User: The target is the carrier domain-containing protein from Tritonibacter multivorans, and the binder is a nanobody. Residues are numbered sequentially along each chain shown, not by an antibody scheme.
Target sequence: MVTTSLAETAVYEILTEFAEEWGLDDLELTGSTTLKCDMGFESTDIMQLFLGLQEAFPSVKIPFQNLIMTDGKFVEDVTVQEVIAFVNREIAGSFSPA
Starting nanobody: QVQLQESGGGSVQAGGSLRLSCVASGSLLIIDRADWYRQAPGKQRELVAGIDFFGGTNYGDFVKGRFTISRDNAKNTVYLQMDSLKPEDTAVYYCAASIVRYLRPLETYWGHGTQVTVSS

In silico complex, binder last:
């Protein structure tokens, strides 16, 4: 069994579907891949990713706006690893008694 | 099915306040951008305020700081706080929203409108 996180698995599954749908089979998806620059995401594509991740983790309300805003400003782009790390933090809190 | 439902309209004296709400109902959706419009009898519909997913706002010139748009993404709800109301603000107020549904195209929805009446 690969020791990848649930967040990593879900993120790559959804992004692979986007890449296949858009004919980006040449693109190597890694943690350093950027959503806007490398994959061509528009705002609505980012929202589709968020909805797919929300469906994958239905017991947690994931505050995705926190991923794309830092210090009150939009980040220009996000990497796959940043998405994974963010989702990991949010779902790990779900598994903890709090 | 996605529906937008406005609430919070009613009658108020000049100088008063009202808070309008617009709720997007449906499963697995995100409001991309939402706008409040208004239309008084015999006038064209005009933009009152807009807010995007990232919280950026814009307002019609007539608002002059009296109204504030906000959103609560957890509740899929957009608000319009209207202060210092004037009789000229009397109109039907409409919520319009561009909504992302999982694995569906972006679509724009309109609510049915809520009446705001400001008495002098």

Reply: Everything said here about structure or binding comes from computed models; none of it has been measured in a laboratory.

User: Take phenylalanine 53 to isoleucine with arginine 101 to threonine. In the starting design, the binder's Phe53, in CDR2, lies against the target's Met47, Phe50 and Ile68, and Arg101, in CDR3, makes a backbone hydrogen bond to Gln48. Is this design an upgrade or a downgrade?

Reply: A downgrade, and a large one, by prediction. The model finds no placement it trusts, so there are no new contacts to read. Isoleucine has no aromatic ring to spread over that greasy patch, which may contribute, but the two changes can't be separated. The starting nanobody remains the working design.

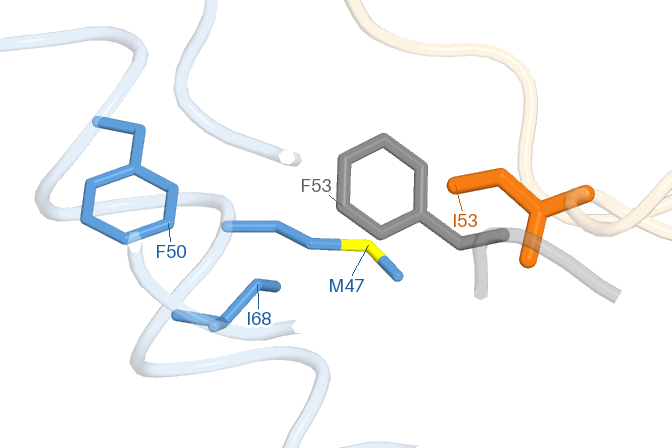
Close-up of phenylalanine 53 to isoleucine, with the old side chain in gray, the new one in orange and the target's Met47, Phe50 and Ile68 in blue. In every panel, a dashed line is a polar contact in that particular model; only those that persist from model to model count as bonds in the text.

User: Now leucine 28 to phenylalanine and tyrosine 102 to methionine. Leu28, in CDR1, touches the target's Leu51 and Glu55; Tyr102, in CDR3, covers Leu51, Gly52 and Glu55. Do these changes do anything to binding?

Reply: Yes, they are predicted to weaken it severely. Again no reliable pose emerges. Both changes alter side-chain size around Leu51 and Glu55, so a poorer fit is plausible, though neither can be blamed alone. The working design stays as it was.

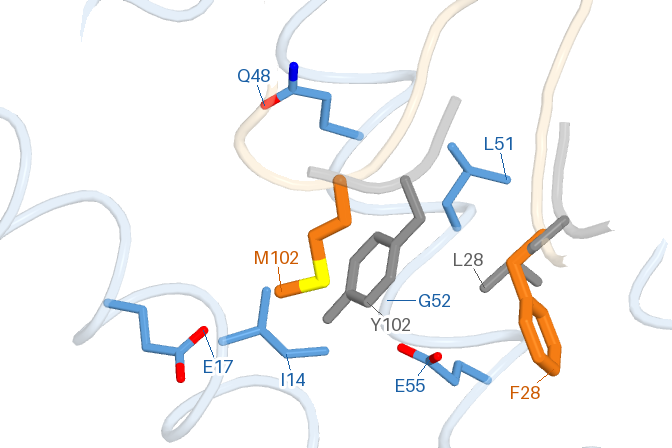
Close-up of tyrosine 102 to methionine and leucine 28 to phenylalanine, with the target's Ile14, Glu17, Gln48, Leu51, Gly52 and Glu55.

User: Phenylalanine 54 to methionine, with valine 100 to tryptophan. Phe54, in CDR2, sits on the target's Ile68 and Phe74, while Val100, in CDR3, nestles against Met47 and Leu51. Which way does predicted binding move?

Reply: Sharply downward, according to the prediction. The model can't place this design with confidence either. Tryptophan is far bulkier than valine and may not fit where Val100 did, but the methionine could share the blame. Neither change is kept.

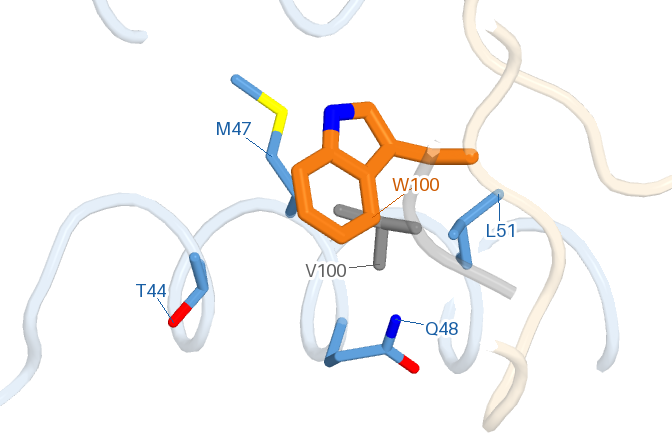
Close-up of valine 100 to tryptophan, with the target's Thr44, Met47, Gln48 and Leu51.

User: Arginine 101 to methionine and tyrosine 102 to asparagine. Arg101 still offers its backbone hydrogen bond to Gln48, and Tyr102 still covers Leu51, Gly52 and Glu55. Upgrade or downgrade?

Reply: A predicted downgrade, plain rather than drastic. There is no dependable pose to inspect. Asparagine is short and polar, a weak substitute beside Leu51, which may be part of the reason. The working design is unchanged.

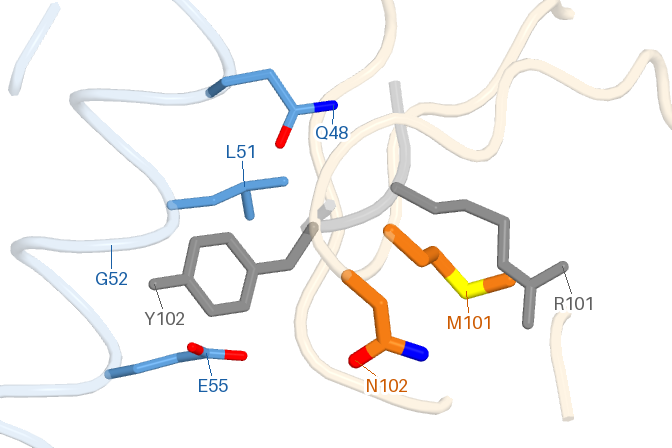
Close-up of tyrosine 102 to asparagine and arginine 101 to methionine, with the target's Gln48, Leu51, Gly52 and Glu55.

User: Tyrosine 102 to isoleucine, on its own. The tyrosine's contacts are the same three: Leu51, Gly52 and Glu55. Does the change affect binding at all?

Reply: Yes, it is predicted to weaken it. With a single change, the loss belongs to position 102 in this particular design. The new contacts can't be read with confidence; isoleucine is smaller and may cover less of the target here. Tyr102 stays.

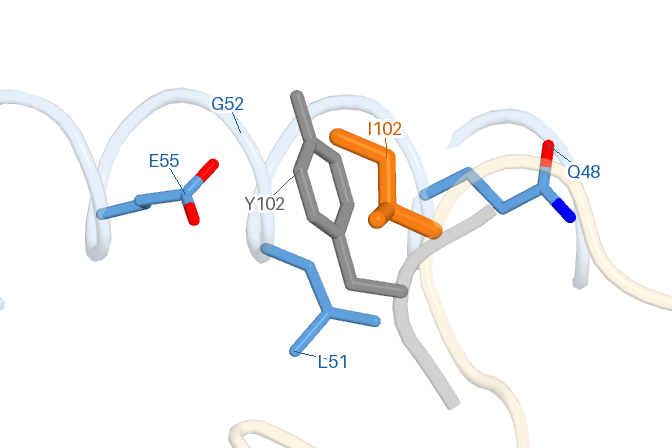
Close-up of tyrosine 102 to isoleucine in the starting design, with the target's Gln48, Leu51, Gly52 and Glu55.

User: Glycine 55 to alanine and leucine 103 to arginine. Gly55, in CDR2, has no lasting contact with the target; Leu103, in CDR3, makes a backbone hydrogen bond to Gln48. What direction does binding take?

Reply: Upward: the model expects better binding. Arg103 keeps the backbone bond to Gln48 and adds a salt bridge with the target's Glu17, while Ala55 only grazes Phe74. The new pairing of opposite charges is the likelier source of the gain, though the changes were not tested apart. Both carry forward into the working design.

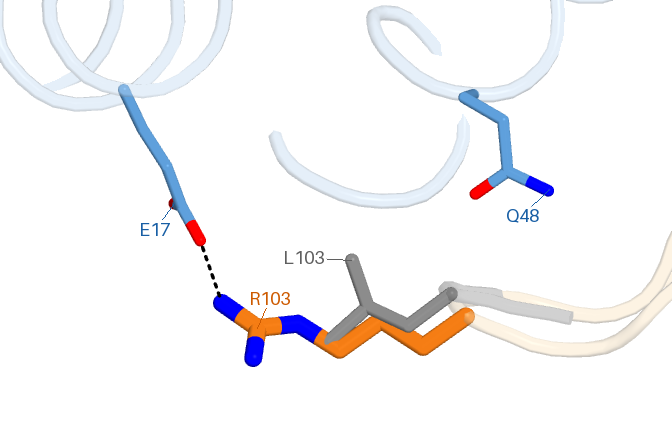
Close-up of leucine 103 to arginine, with the target's Glu17 and Gln48.

User: From there, isoleucine 30 to valine and phenylalanine 54 to tyrosine. Ile30, in CDR1, rests on Met47 and Leu51; Phe54 now reaches Ser43 as well as Ile68 and Phe74. Is that an upgrade or a downgrade?

Reply: A downgrade, by prediction. Val30 keeps both of its contacts, but Tyr54 holds only Phe74, losing Ser43 and Ile68. The added hydroxyl may sit poorly near oily Ile68, though the valine's share is unknown. Ile30 and Phe54 stay.

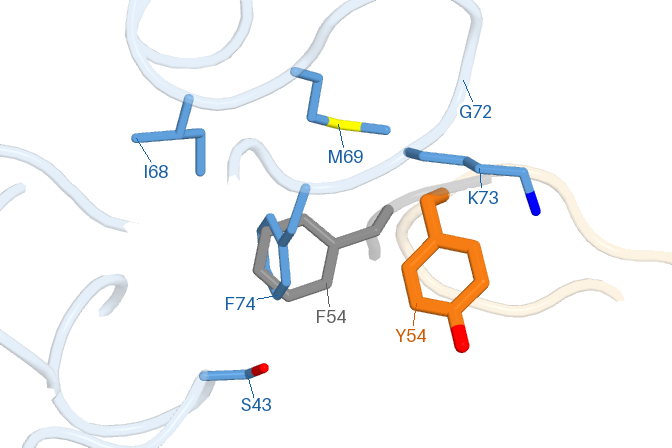
Close-up of phenylalanine 54 to tyrosine, with the target's Ser43, Ile68, Met69, Gly72, Lys73 and Phe74.

User: Phenylalanine 54 to alanine, with tyrosine 102 to aspartate. Phe54 touches Ser43, Ile68 and Phe74, and Tyr102 covers Leu51, Gly52 and Glu55. Does this do anything to binding?

Reply: Yes, it is predicted to weaken it greatly, and the model offers no trustworthy pose. Aspartate would bring a negative charge near the target's own negative Glu55, a plausible problem, but alanine also strips away the ring at 54. Neither change is adopted.

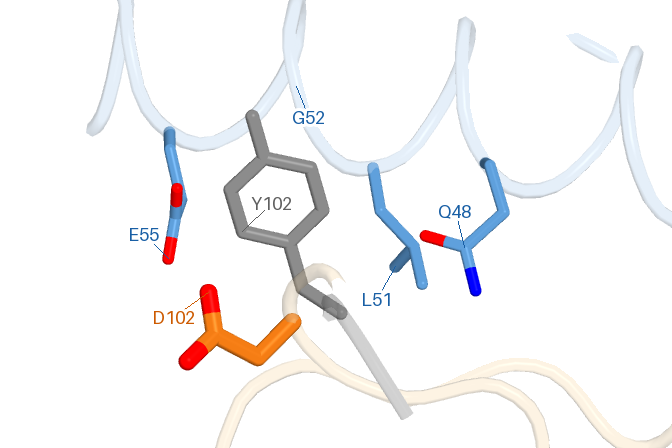
Close-up of tyrosine 102 to aspartate, with the target's Gln48, Leu51, Gly52 and Glu55.

User: Isoleucine 30 to methionine and leucine 106 to proline. Ile30 sits on Met47 and Leu51; Leu106, in CDR3, only brushes Thr44. Which way does binding go?

Reply: Upward, on the model's prediction. Met30 keeps its two contacts and adds Phe50, while Pro106 still just skims Thr44. Elsewhere, the binder's Asp32 gains a hydrogen bond to Ser43, Phe53 reaches Ser43, and Arg104 gains a backbone hydrogen bond to Gln48. Methionine's longer side chain may explain the extra reach to Phe50, but the two changes share the credit. Both join the working design.

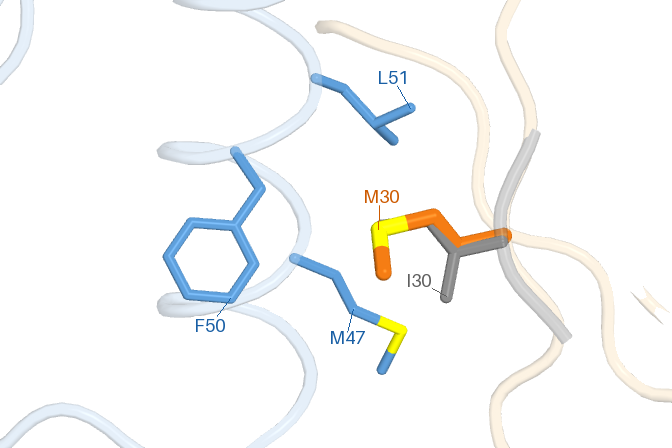
Close-up of isoleucine 30 to methionine, with the target's Met47, Phe50 and Leu51.

User: Leucine 28 to valine, with valine 100 to glutamate. Leu28 now touches Leu51, Gln54 and Glu55, and Val100 rests on Met47. Upgrade or downgrade?

Reply: A large downgrade, as predicted. Val28 loses steady contact altogether. Glu100 stays on Met47 and gains a hydrogen bond to Gln48, but the bonds from Asp32 to Ser43 and from Arg104 to Gln48 disappear. Placing a charge against oily Met47 is a likely cost, though the shorter side chain at 28 may matter too. Leu28 and Val100 remain.

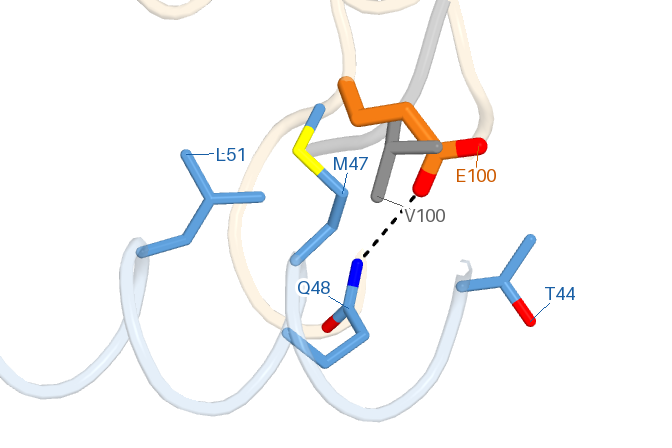
Close-up of valine 100 to glutamate, with the target's Thr44, Met47, Gln48 and Leu51.

User: Arginine 103 to phenylalanine and proline 106 to arginine. Arg103 has its salt bridge with Glu17 and its backbone bond to Gln48; Pro106 skims Thr44. Is there any effect on binding?

Reply: Yes, a severe weakening is predicted. Phe103 keeps the backbone bond but can't form the salt bridge, and Arg106 touches Thr44 no more than proline did. Losing the charge pairing is a reasonable explanation, with the effect of Arg106 unresolved. The working design keeps Arg103 and Pro106.

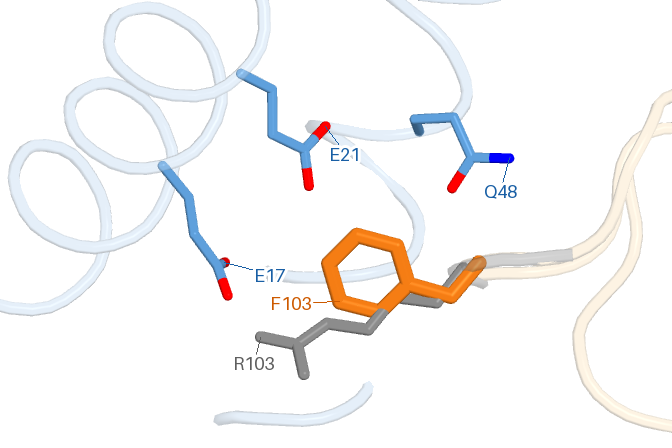
Close-up of arginine 103 to phenylalanine, with the target's Glu17, Glu21 and Gln48.

User: Tyrosine 102 to isoleucine again, this time in the current working design, where Tyr102 touches Gln48, Leu51, Gly52 and Glu55. What direction now?

Reply: Upward: binding is predicted to improve, the reverse of the same change in the starting design. Ile102 touches less, only Leu51 and Glu55, and Leu28 lets go of Leu51. Meanwhile, Arg103 swaps its salt bridge from Glu17 to Glu55. That option did not exist when position 103 was leucine, which may be why isoleucine now suits, though the contacts don't prove it. Ile102 carries forward.

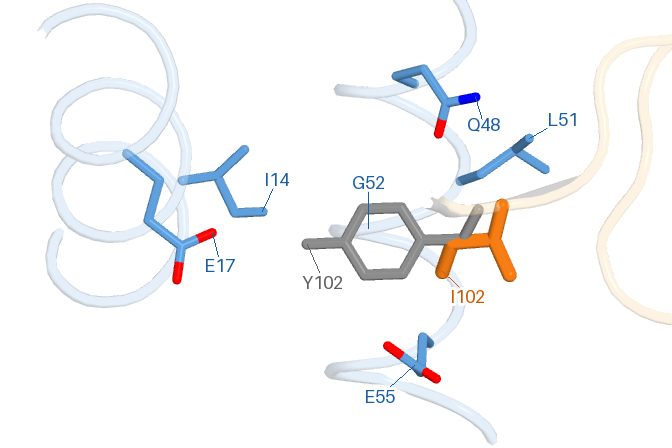
Close-up of tyrosine 102 to isoleucine in the later working design, with the target's Ile14, Glu17, Gln48, Leu51, Gly52 and Glu55.

User: Leucine 28 to isoleucine and arginine 101 to isoleucine. Leu28 touches Gln54 and Glu55; Arg101 makes its backbone bond to Gln48. Is this one an upgrade or a downgrade?

Reply: A downgrade, the model predicts. Yet Ile28 touches Leu51 and Glu55, and Ile101 retains the backbone bond. The contacts barely differ, so they don't explain the loss. The working design stands.

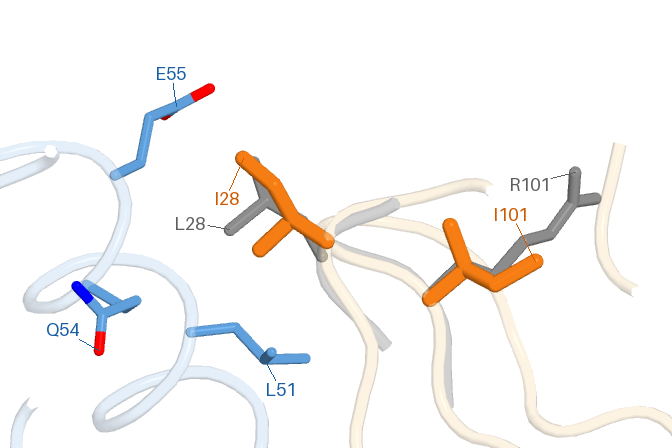
Close-up of leucine 28 to isoleucine and arginine 101 to isoleucine, with the target's Leu51, Gln54 and Glu55.

User: Leucine 29 to methionine, with phenylalanine 53 to glycine. Leu29, in CDR1, only grazes Leu51, whereas Phe53 covers Ser43, Met47 and Ile68. Does binding change?

Reply: Yes, it is predicted to weaken. Met29 grazes Leu51 just as leucine did. Gly53 leaves only faint contact with Ser43 and Met47, and none with Ile68. Phe54 also shifts from Phe74 to Glu42, while Asp32 picks up Thr44. The missing ring at 53 is the obvious suspect, but this pair can't settle it. Neither change is kept.

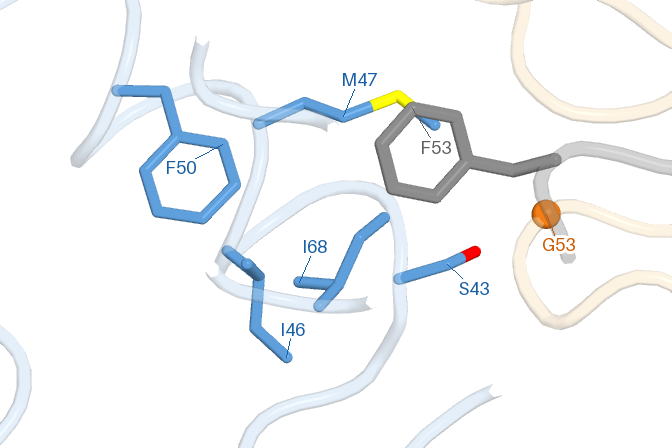
Close-up of phenylalanine 53 to glycine, made together with the change at 29, with the target's Ser43, Ile46, Met47, Phe50 and Ile68.

User: Alanine 55 to lysine alone. Ala55 merely skims Phe74. Which direction?

Reply: No clear direction: predicted binding is about the same. Lys55 settles more fully on Phe74, but Asp32 loses its hydrogen bond to Ser43, and Phe53 loses its contact there. The gain and losses may offset each other. Ala55 stays in the working design.

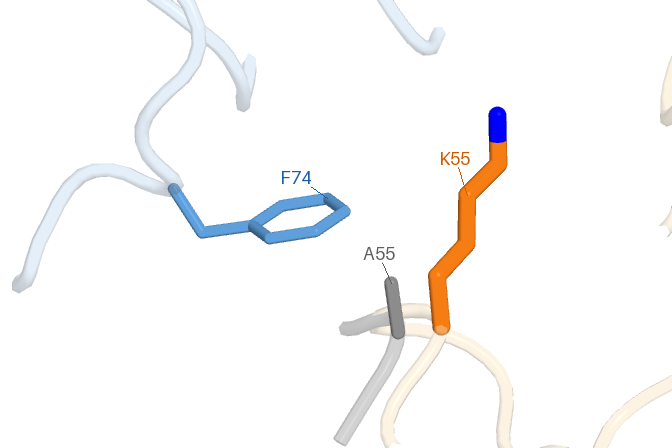
Close-up of alanine 55 to lysine, with the target's Phe74.

User: Arginine 101 to isoleucine and arginine 103 to leucine. Both arginines make backbone bonds to Gln48, and Arg103 also has its salt bridge with Glu55. Upgrade or downgrade?

Reply: A downgrade, in the model's prediction. Both backbone bonds survive, and Leu28 and Val100 each gain contact with Leu51, but the salt bridge is gone. Losing that charge pairing probably hurts, although the change at 101 may contribute. Both arginines remain.

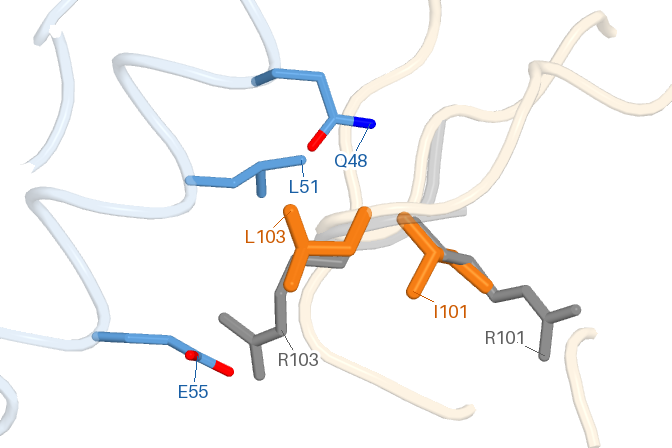
Close-up of arginine 101 to isoleucine and arginine 103 to leucine, with the target's Gln48, Leu51 and Glu55.

User: Phenylalanine 53 to glycine by itself. The ring covers Ser43, Met47 and Ile68. Does removing it do anything?

Reply: Yes, predicted binding weakens greatly. Gly53 barely reaches Ser43 and Met47, and Ile68 is lost; new contacts from Asp32 to Thr44 and Phe54 to Glu42 don't compensate. Here the loss can be assigned to position 53, most simply because glycine has no side chain to cover the patch. Phe53 stays.

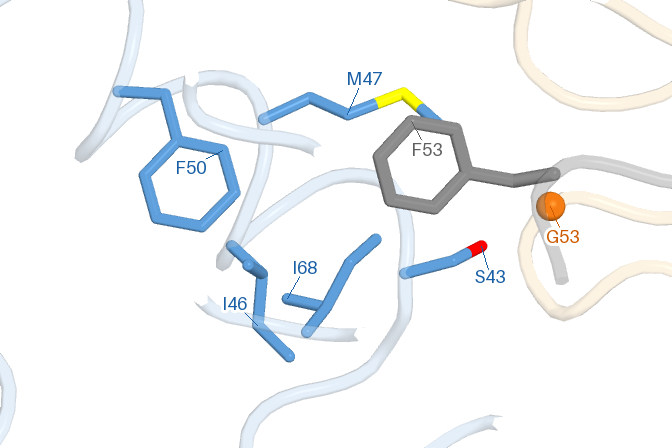
Close-up of phenylalanine 53 to glycine as a single change, with the target's Ser43, Ile46, Met47, Phe50 and Ile68.

User: Aspartate 32 to isoleucine, also alone. Asp32, in CDR1, hydrogen-bonds to Ser43 and rests against Met47. Where does binding go?

Reply: Downward, by prediction. Ile32 still lies on Met47 but loses the bond to Ser43, and Phe53 and Phe54 lose their contacts with Ser43 too. Isoleucine's side chain can't hydrogen-bond, which probably explains part of the drop. Asp32 is retained.

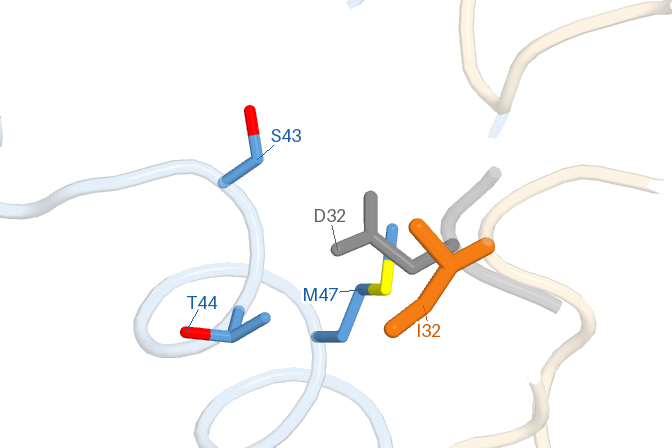
Close-up of aspartate 32 to isoleucine, with the target's Ser43, Thr44 and Met47.

User: Which design is the overall best, then?

Reply: The one with Met30, Ala55, Ile102, Arg103 and Pro106. It is predicted to bind far better than the starting nanobody, though the model is only moderately confident in its interface.
Best design: QVQLQESGGGSVQAGGSLRLSCVASGSLLMIDRADWYRQAPGKQRELVAGIDFFAGTNYGDFVKGRFTISRDNAKNTVYLQMDSLKPEDTAVYYCAASIVRIRRPPETYWGHGTQVTVSS

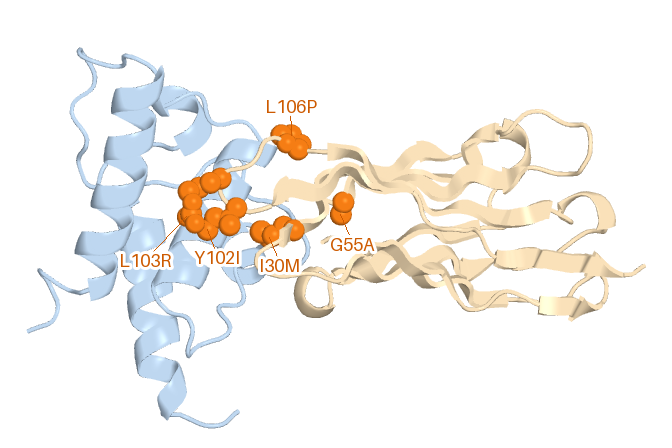
The whole final complex, with the target in pale blue, the binder in pale orange and the side chains that differ from the start as orange spheres.

User: What does this target want from a binder?

Reply: The predictions favor an oily, well-filled center with a few polar anchors around it. Phe53 has the firmest support: removing its side chain alone costs a great deal. Keep an aromatic ring there, over Met47 and Ile68. Phe54 also looks worth keeping, since methionine, tyrosine and alanine all appear in losing designs, though always with a partner change.

At 30, favor a long, flexible, oily side chain such as methionine, remembering that its gain came jointly with Pro106. At 100, keep valine: bulky tryptophan and charged glutamate both fall in much weaker designs, again with partners. Leu28 is best left alone on similar, shared evidence.

For polar anchors, keep Asp32 for Ser43 and a positive arginine at 103 for Glu17 or Glu55. Gln48 is met by backbone bonds from CDR3, which survive several side-chain swaps; even so, every design that replaces Arg101 does worse, for reasons the contacts leave open.

Position 55 is tolerant, with alanine and lysine about equal. Position 102 depends on its surroundings: isoleucine loses in the starting design but wins after the other carried changes. So avoid stripping the rings from CDR2 or putting negative charge near Glu55, and retest a rejected change once its neighbors have changed.